# Minibinder replacements against Mobile element-associated protein

The target was Mobile element-associated protein.

Target sequence: MNWETKSLIEDVDIIKEKINDAVTTFGWFDDEYFTHDSGHHLTKDEILKHGCKYHEHRRYITQHINLLNMYLKELDTVLDDIEKASSAKFGDGTDNA

Starting binder sequence: SEEGSMTPEEFKRELDELEELGREYAENPSEEERKAGFARLRRVRGAVLAEPPELAEKLFRRIIAIRALFEGNPEEFERKARR

In silico complex, binder last:
Amino acid sequence: MNWETKSLIEDVDIIKEKINDAVTTFGWFDDEYFTHDSGHHLTKDEILKHGCKYHEHRRYITQHINLLNMYLKELDTVLDDIEKASSAKFGDGTDNA
Amino acid sequence: SEEGSMTPEEFKRELDELEELGREYAENPSEEERKAGFARLRRVRGAVLAEPPELAEKLFRRIIAIRALFEGNPEEFERKARR
Repeated sequence: MNWETKSLIEDVDIIKEKINDAVTTFGWFDDEYFTHDSGHHLTKDEILKHGCKYHEHRRYITQHINLLNMYLKELDTVLDDIEKASSAKFGDGTDNA
Repeated sequence: SEEGSMTPEEFKRELDELEELGREYAENPSEEERKAGFARLRRVRGAVLAEPPELAEKLFRRIIAIRALFEGNPEEFERKARR
């Protein structure tokens, strides 16, 4: 395995770690805001509380969408580099001719 | 802004202090200090929501690491903090 291949594998591992971090923080949002099981009937106070938190909930969701979109772009770049490296390996064989 | 916004300098100061408190907690656990640490981390995390995603990812990574101290796992903190 050459250095370029090892570098690309490391780039994928870094992106995976960033995604794991986003899953961790989004999990805290889920745990903190959605504490009842599906059988729980919300009281009027609970419904009002959730309504009052609309903008806060939206910010959580938007930030995590933004992070995931950023990581998808980083992954696209790495995948393009992998495709280029693979194509160079099988190159057209342009010689000195 | 007043909506929980923090400057980069404020983020650093608050997280530096929380890291120090988390190291103390890991050596001498206290339920009150753990609850206080979690509550302060939660407020900082709320402020991160207003930041650009490039800064938010770095701040969230640090918050995850510091939380490991308040969970009594300084080895996980060191592993995570290596960047």

All structures and binding outcomes described here were predicted by a model, and none was measured.

## R45K, A56H and K80R

The starting binder was the first template, the running best from which each mutant was made and against which it was judged. Its R45 lay against target W28, formed a salt bridge with E32 and hydrogen-bonded to Y60. Binder A56 touched target Q63, and binder K80 paired with target D21.

Together, the replacements were predicted to weaken binding greatly and were dropped. K45 kept only target W28, H56 grazed Q63, and R80 bridged E17 and D21. The shorter lysine may have lacked arginine's reach, but backbone hydrogen bonds to target Q63 were also lost.

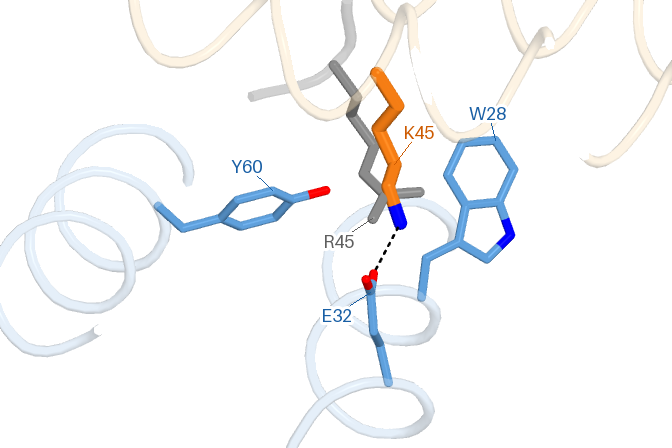
R45K near target W28, E32 and Y60, with the old side chain gray, the new one orange and target residues blue. These views use one predicted model apiece and draw its polar contacts as dashes; the text counts only contacts that most of the models share.

## R42K, E54F and R61Q

In the template, R42 and R61 formed salt bridges with target E32 and D21, respectively, while E54 rested on target M70. This mutant was far less likely to bind, by the model, and was discarded. It could not be placed reliably on the target. Weaker pairing with the target's acids was a possible cause, though no replacement was isolated.

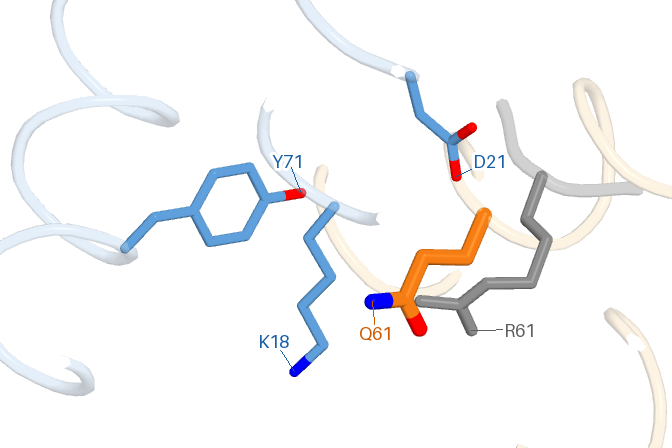
R61Q beside target K18, D21 and Y71.

## E57A

Binder E57 touched target K18, M70 and Y71, with a salt bridge to K18 and a hydrogen bond to Y71. It also sat near the target's negatively charged E74.

Alanine was predicted to strengthen binding, and this mutant became the template. A57 touched only Y71, while binder R61 gained a hydrogen bond to the backbone of target E17. In this setting, relief from charge repulsion may have outweighed the lost polar contacts.

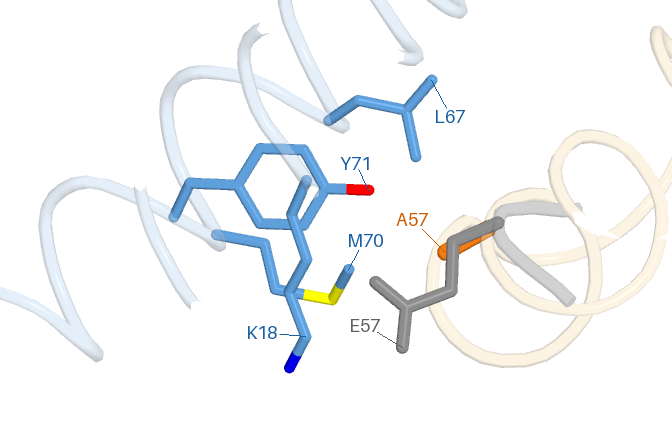
E57A among target K18, L67, M70 and Y71.

## I63L

Binder I63, in helix 3, made only glancing contact with target W28. Leucine left predicted binding essentially unchanged, so isoleucine stayed. L63 lay more fully against W28, but binder R61 lost its hydrogen bond to the target E17 backbone. Either aliphatic shape seemed acceptable here.

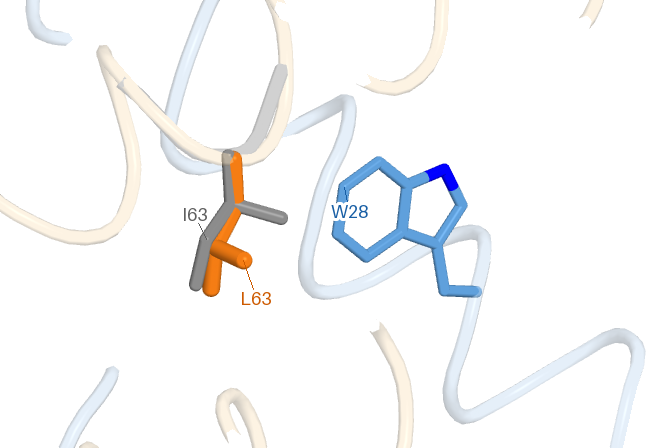
I63L next to target W28.

## P53W, A57S and R67N

Along binder helix 3, P53 touched target N66 and M70, A57 touched target Y71, and R67 touched target W28. The combination was computed to be strongly unfavorable and was not kept.

W53 retained only M70, S57 hydrogen-bonded to Y71, and N67 still met W28. Binder helix 2 lost contacts with target R59, Y60 and Q63. The bulky tryptophan may have shifted the binder, although its effect was not separated from the others.

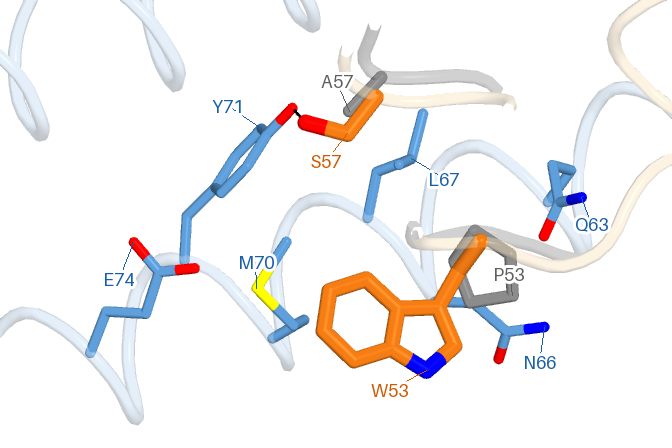
P53W and A57S with target Q63, N66, L67, M70, Y71 and E74.

## L49R, E54V and R61Y

Binder L49 lay against target R59 and Y60, its backbone hydrogen-bonded to Q63. Binder E54 touched target M70, and binder R61 paired with target E17 and D21. The model rated the mutant much less likely to bind, and the template stood.

R49 and V54 scarcely reached the target, while Y61 touched E17 without the salt bridges. Placing a positive charge near target R59 and removing one from beside the acids could both have contributed.

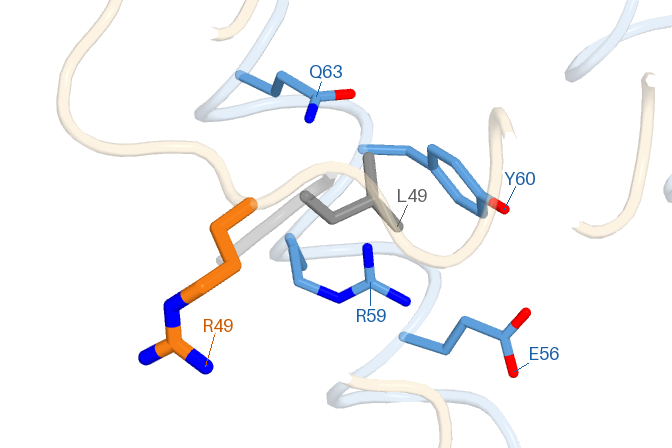
L49R near target E56, R59, Y60 and Q63.

## E27A

E27, in binder helix 1, had no lasting contact with the target. Its replacement was computed to be about neutral and was not adopted. A27 made no stable contact either, which probably explained the indifference, although binder R42 gained packing against target E32.

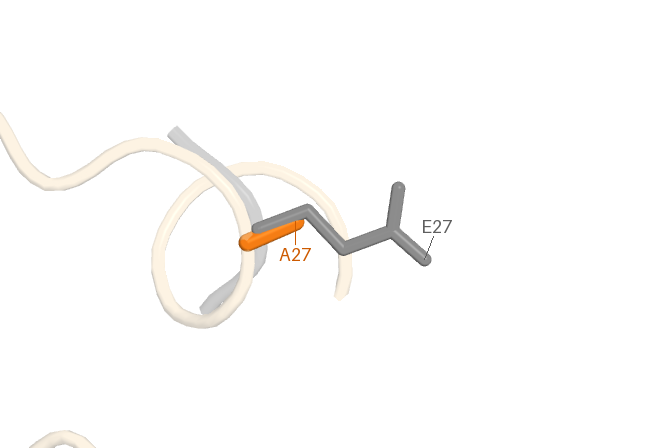
E27A, with no target residue near enough to draw.

## V48A, A57E and I64R

The backbone of binder V48 hydrogen-bonded to target Q63, and binder A57 touched target Y71. Binder I64 nestled against target D21, T24, T25 and W28.

A large weakening of binding was predicted, and the mutant was set aside. No dependable bound arrangement emerged. A long, charged arginine may have fitted poorly in the space isoleucine had filled, but this mutant alone could not establish that.

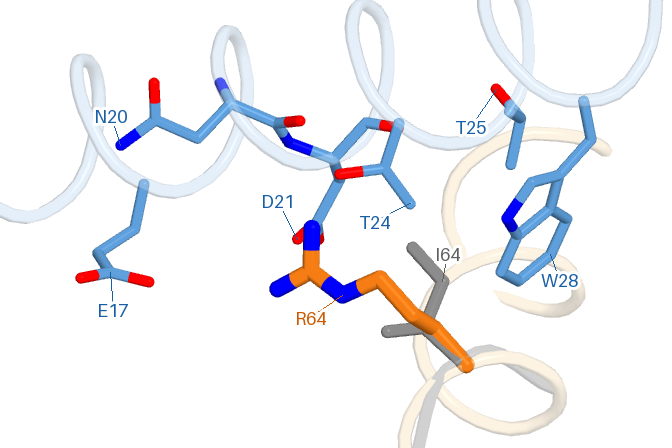
I64R, with the mutant laid onto the template's pose, near target E17, N20, D21, T24, T25 and W28.

## A26V

Binder A26, in helix 1, made no persistent target contact. With valine, the binder was about as likely to bind, by the model, and the template was retained. V26 also stayed out of the interface, so its extra nonpolar surface apparently had nothing on the target to cover.

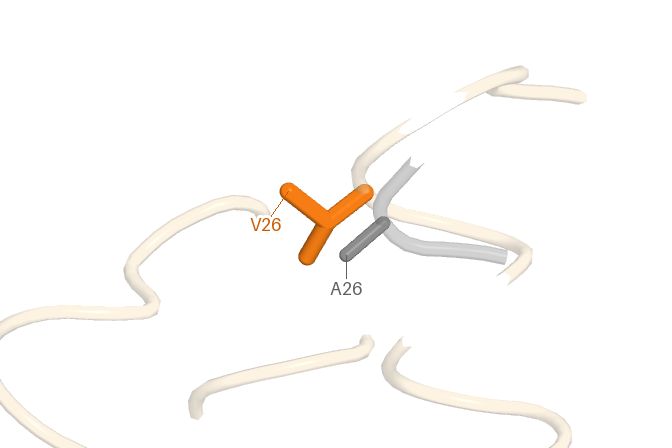
A26V, with no target residue within drawing distance.

## I64R

This time binder I64, which contacted target D21, T24, T25 and W28, was replaced alone. Arginine was computed to be highly unfavorable and was rejected. The model again found no reliable placement, so I64R alone could have accounted for the result of the earlier combination. Despite the nearby acid D21, the site appeared to prefer a compact hydrophobic group against the threonines and the tryptophan ring.

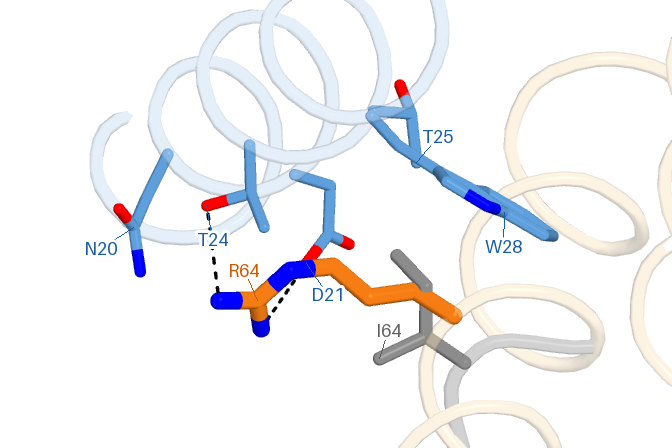
I64R among target N20, D21, T24, T25 and W28.

## R23K, A50I and A57E

Neither binder R23, in helix 1, nor A50, in the loop after helix 2, touched the target consistently. Binder A57 rested on target Y71. These replacements were predicted to strengthen binding greatly, and all were carried into the new template.

K23 remained out of contact, the I50 backbone hydrogen-bonded to target Q63, and E57 regained its bonds to target K18 and Y71, still close to E74. Binder V48 now reached target Y60, and binder F60 reached target D21 and A22. Binder R45 lost its polar contacts, and L49 its backbone bond.

Because A57E restored the starting residue, the large predicted gain over the start lay with R23K and A50I. The branched isoleucine may have favored a loop shape that seated the neighboring helices better, but it was not tested alone.

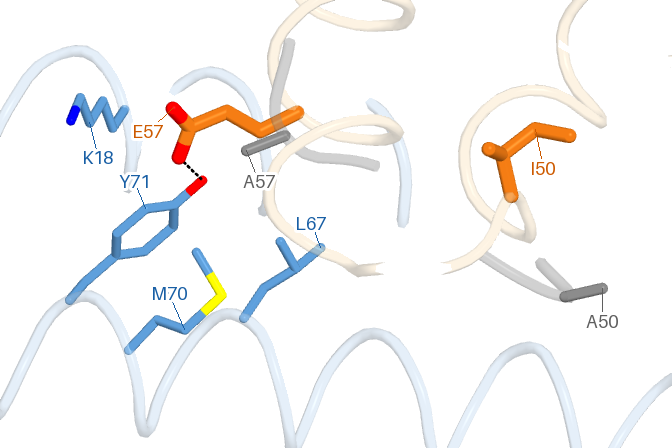
A57E and A50I with target K18, L67, M70 and Y71.

## R61V

Binder R61, in helix 3, formed salt bridges with target E17 and D21 and lay along K18 and D21. Valine was predicted to weaken binding and was not kept. V61 only brushed D21, and binder R83 lost its salt bridges to target E10 and D13. The acidic patch seemed to need a long, positively charged partner.

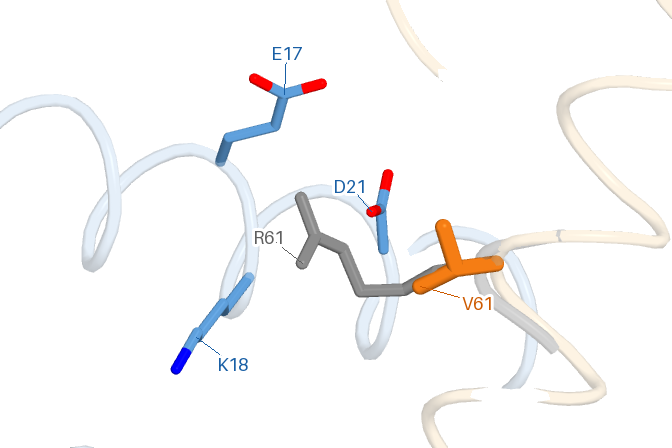
R61V facing target E17, K18 and D21.

## P53S

At the start of binder helix 3, P53 sat against target N66 and M70. Serine made binding far less likely, by the model, so proline stayed.

S53 hydrogen-bonded to target Q63 and N66, and the backbone bonds to Q63 moved from binder V48 and I50 to L49 and E51. Proline's rigid, nonpolar ring probably helped position the adjoining loop in a way that new hydrogen bonds could not replace.

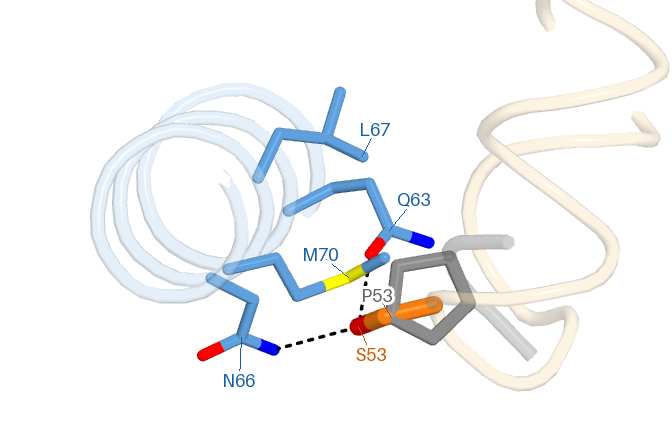
P53S beside target Q63, N66, L67 and M70.

## L49E

Binder L49, at the end of helix 2, leaned on target R59 and Y60. Glutamate was computed to be very unfavorable and was dropped. E49 formed a salt bridge with R59, but both it and binder V48 lost contact with target Y60. Hydrophobic cover for that ring appeared to matter more than charge pairing, consistent with the earlier mutant carrying L49R.

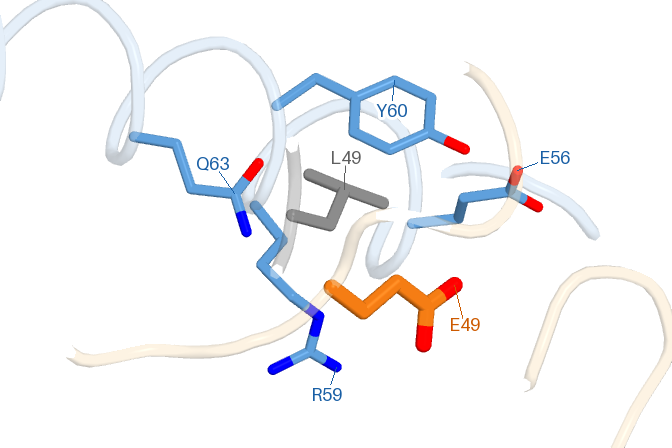
L49E with target E56, R59, Y60 and Q63.

## I50D

In the binder loop, I50 hydrogen-bonded to target Q63 through its backbone. The model predicted much weaker binding with aspartate, and the template was unchanged.

D50 paired with target R59 instead, and binder R45 regained its polar contacts. However, binder V48 lost target Y60, and binder F60 lost target D21 and A22. This reversed the packing that had arrived with I50, suggesting that the loop residue influenced how both helices sat.

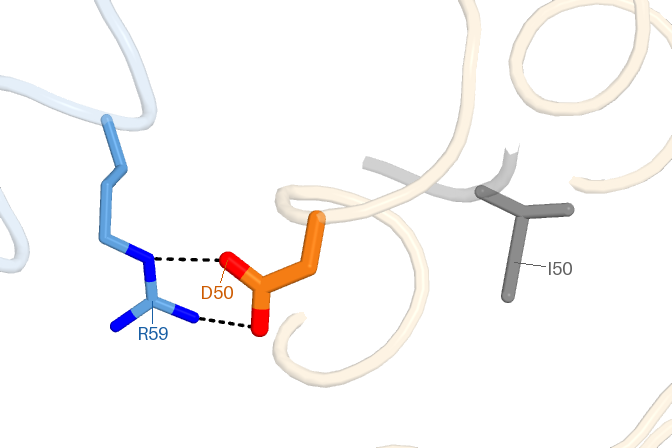
I50D near target R59, with the old binder laid onto the new pose.

## E51D, F60Y and R61F

Binder E51, in the loop, skimmed target Q63. Binder F60 fitted against target D21, A22, T25 and L67, and binder R61 bridged target E17 and D21.

This mutant was much less likely to bind, by the model, and was discarded. Its position on the target was too uncertain to assign contacts. Losing the arginine's charge and adding a hydroxyl at a closely packed site were both plausible causes.

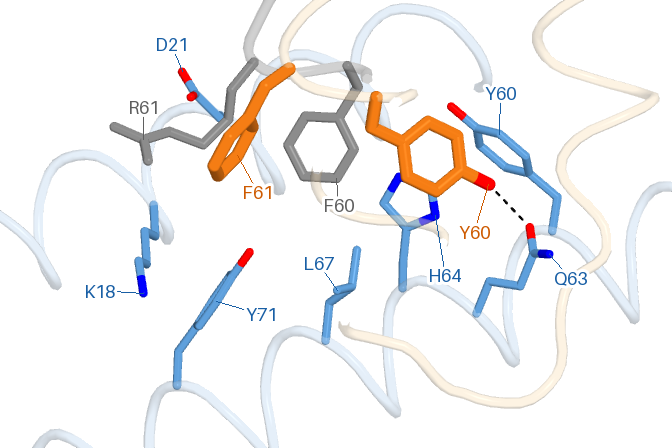
F60Y and R61F with target K18, D21, Y60, Q63, H64, L67 and Y71.

## R61W

Binder R61, which touched target K18 and paired with E17 and D21, was replaced with tryptophan. The replacement was predicted to weaken binding severely and was not adopted. No trustworthy complex was obtained. Taken with R61V, this suggested that neither a small nor a large neutral side chain could stand in for arginine.

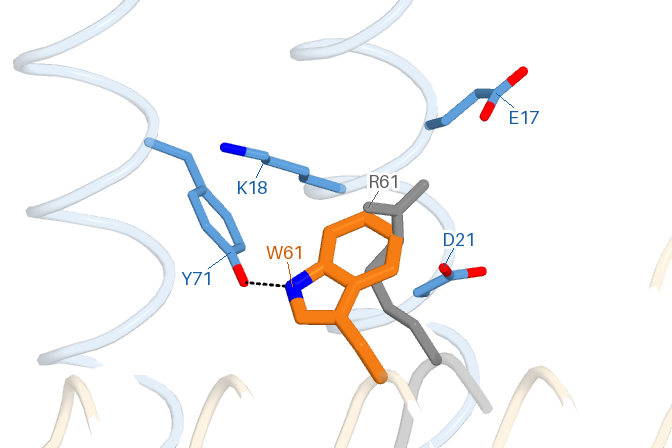
R61W near target E17, K18, D21 and Y71.

## The final design: R23K and A50I

The best design was the R23K, A50I and A57E mutant, which differed from the start only by R23K and A50I. It was far more likely to bind than the starting binder, by the model, and its interface was predicted with confidence.

Final binder sequence: SEEGSMTPEEFKRELDELEELGKEYAENPSEEERKAGFARLRRVRGAVLIEPPELAEKLFRRIIAIRALFEGNPEEFERKARR

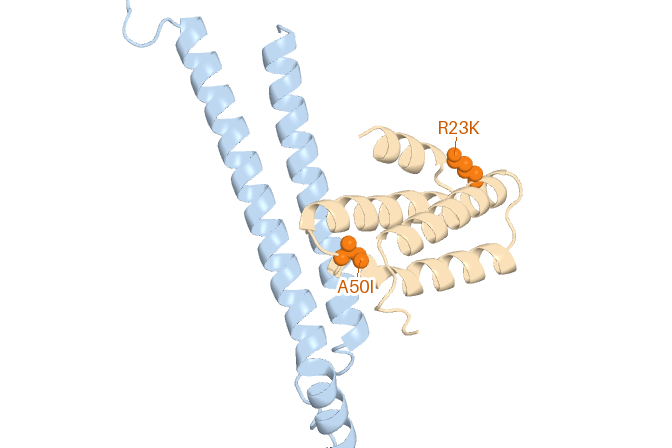
The whole final complex, with the target pale blue, the binder pale orange and side chains that differ from the start as orange spheres.

## What the target wanted from a binder

The predictions favored a hydrophobic center. Binder V48 and L49 covered target Y60, binder F60 met target A22, T25 and L67, and binder I64 met target T24 and W28. Isoleucine or leucine served at binder position 63. Around the loop, the favored binder residues were I50 and P53, with the V48 and I50 backbones hydrogen-bonded to target Q63.

Beside the target's acids, the predictions favored positive charge, most clearly binder R61 against target E17 and D21. Binder R42, R79, K80 and R83 also formed salt bridges, though none was tested alone. Binder position 57 was less settled: alanine was favored in the direct comparison, yet the best design carried glutamate. The replacements at binder positions 26 and 27 made little difference.

The predictions disfavored charged residues in place of binder L49, I50 or I64, serine in place of P53, and neutral residues in place of R61. A new salt bridge or hydrogen bond did not compensate when it came at the cost of the central packing.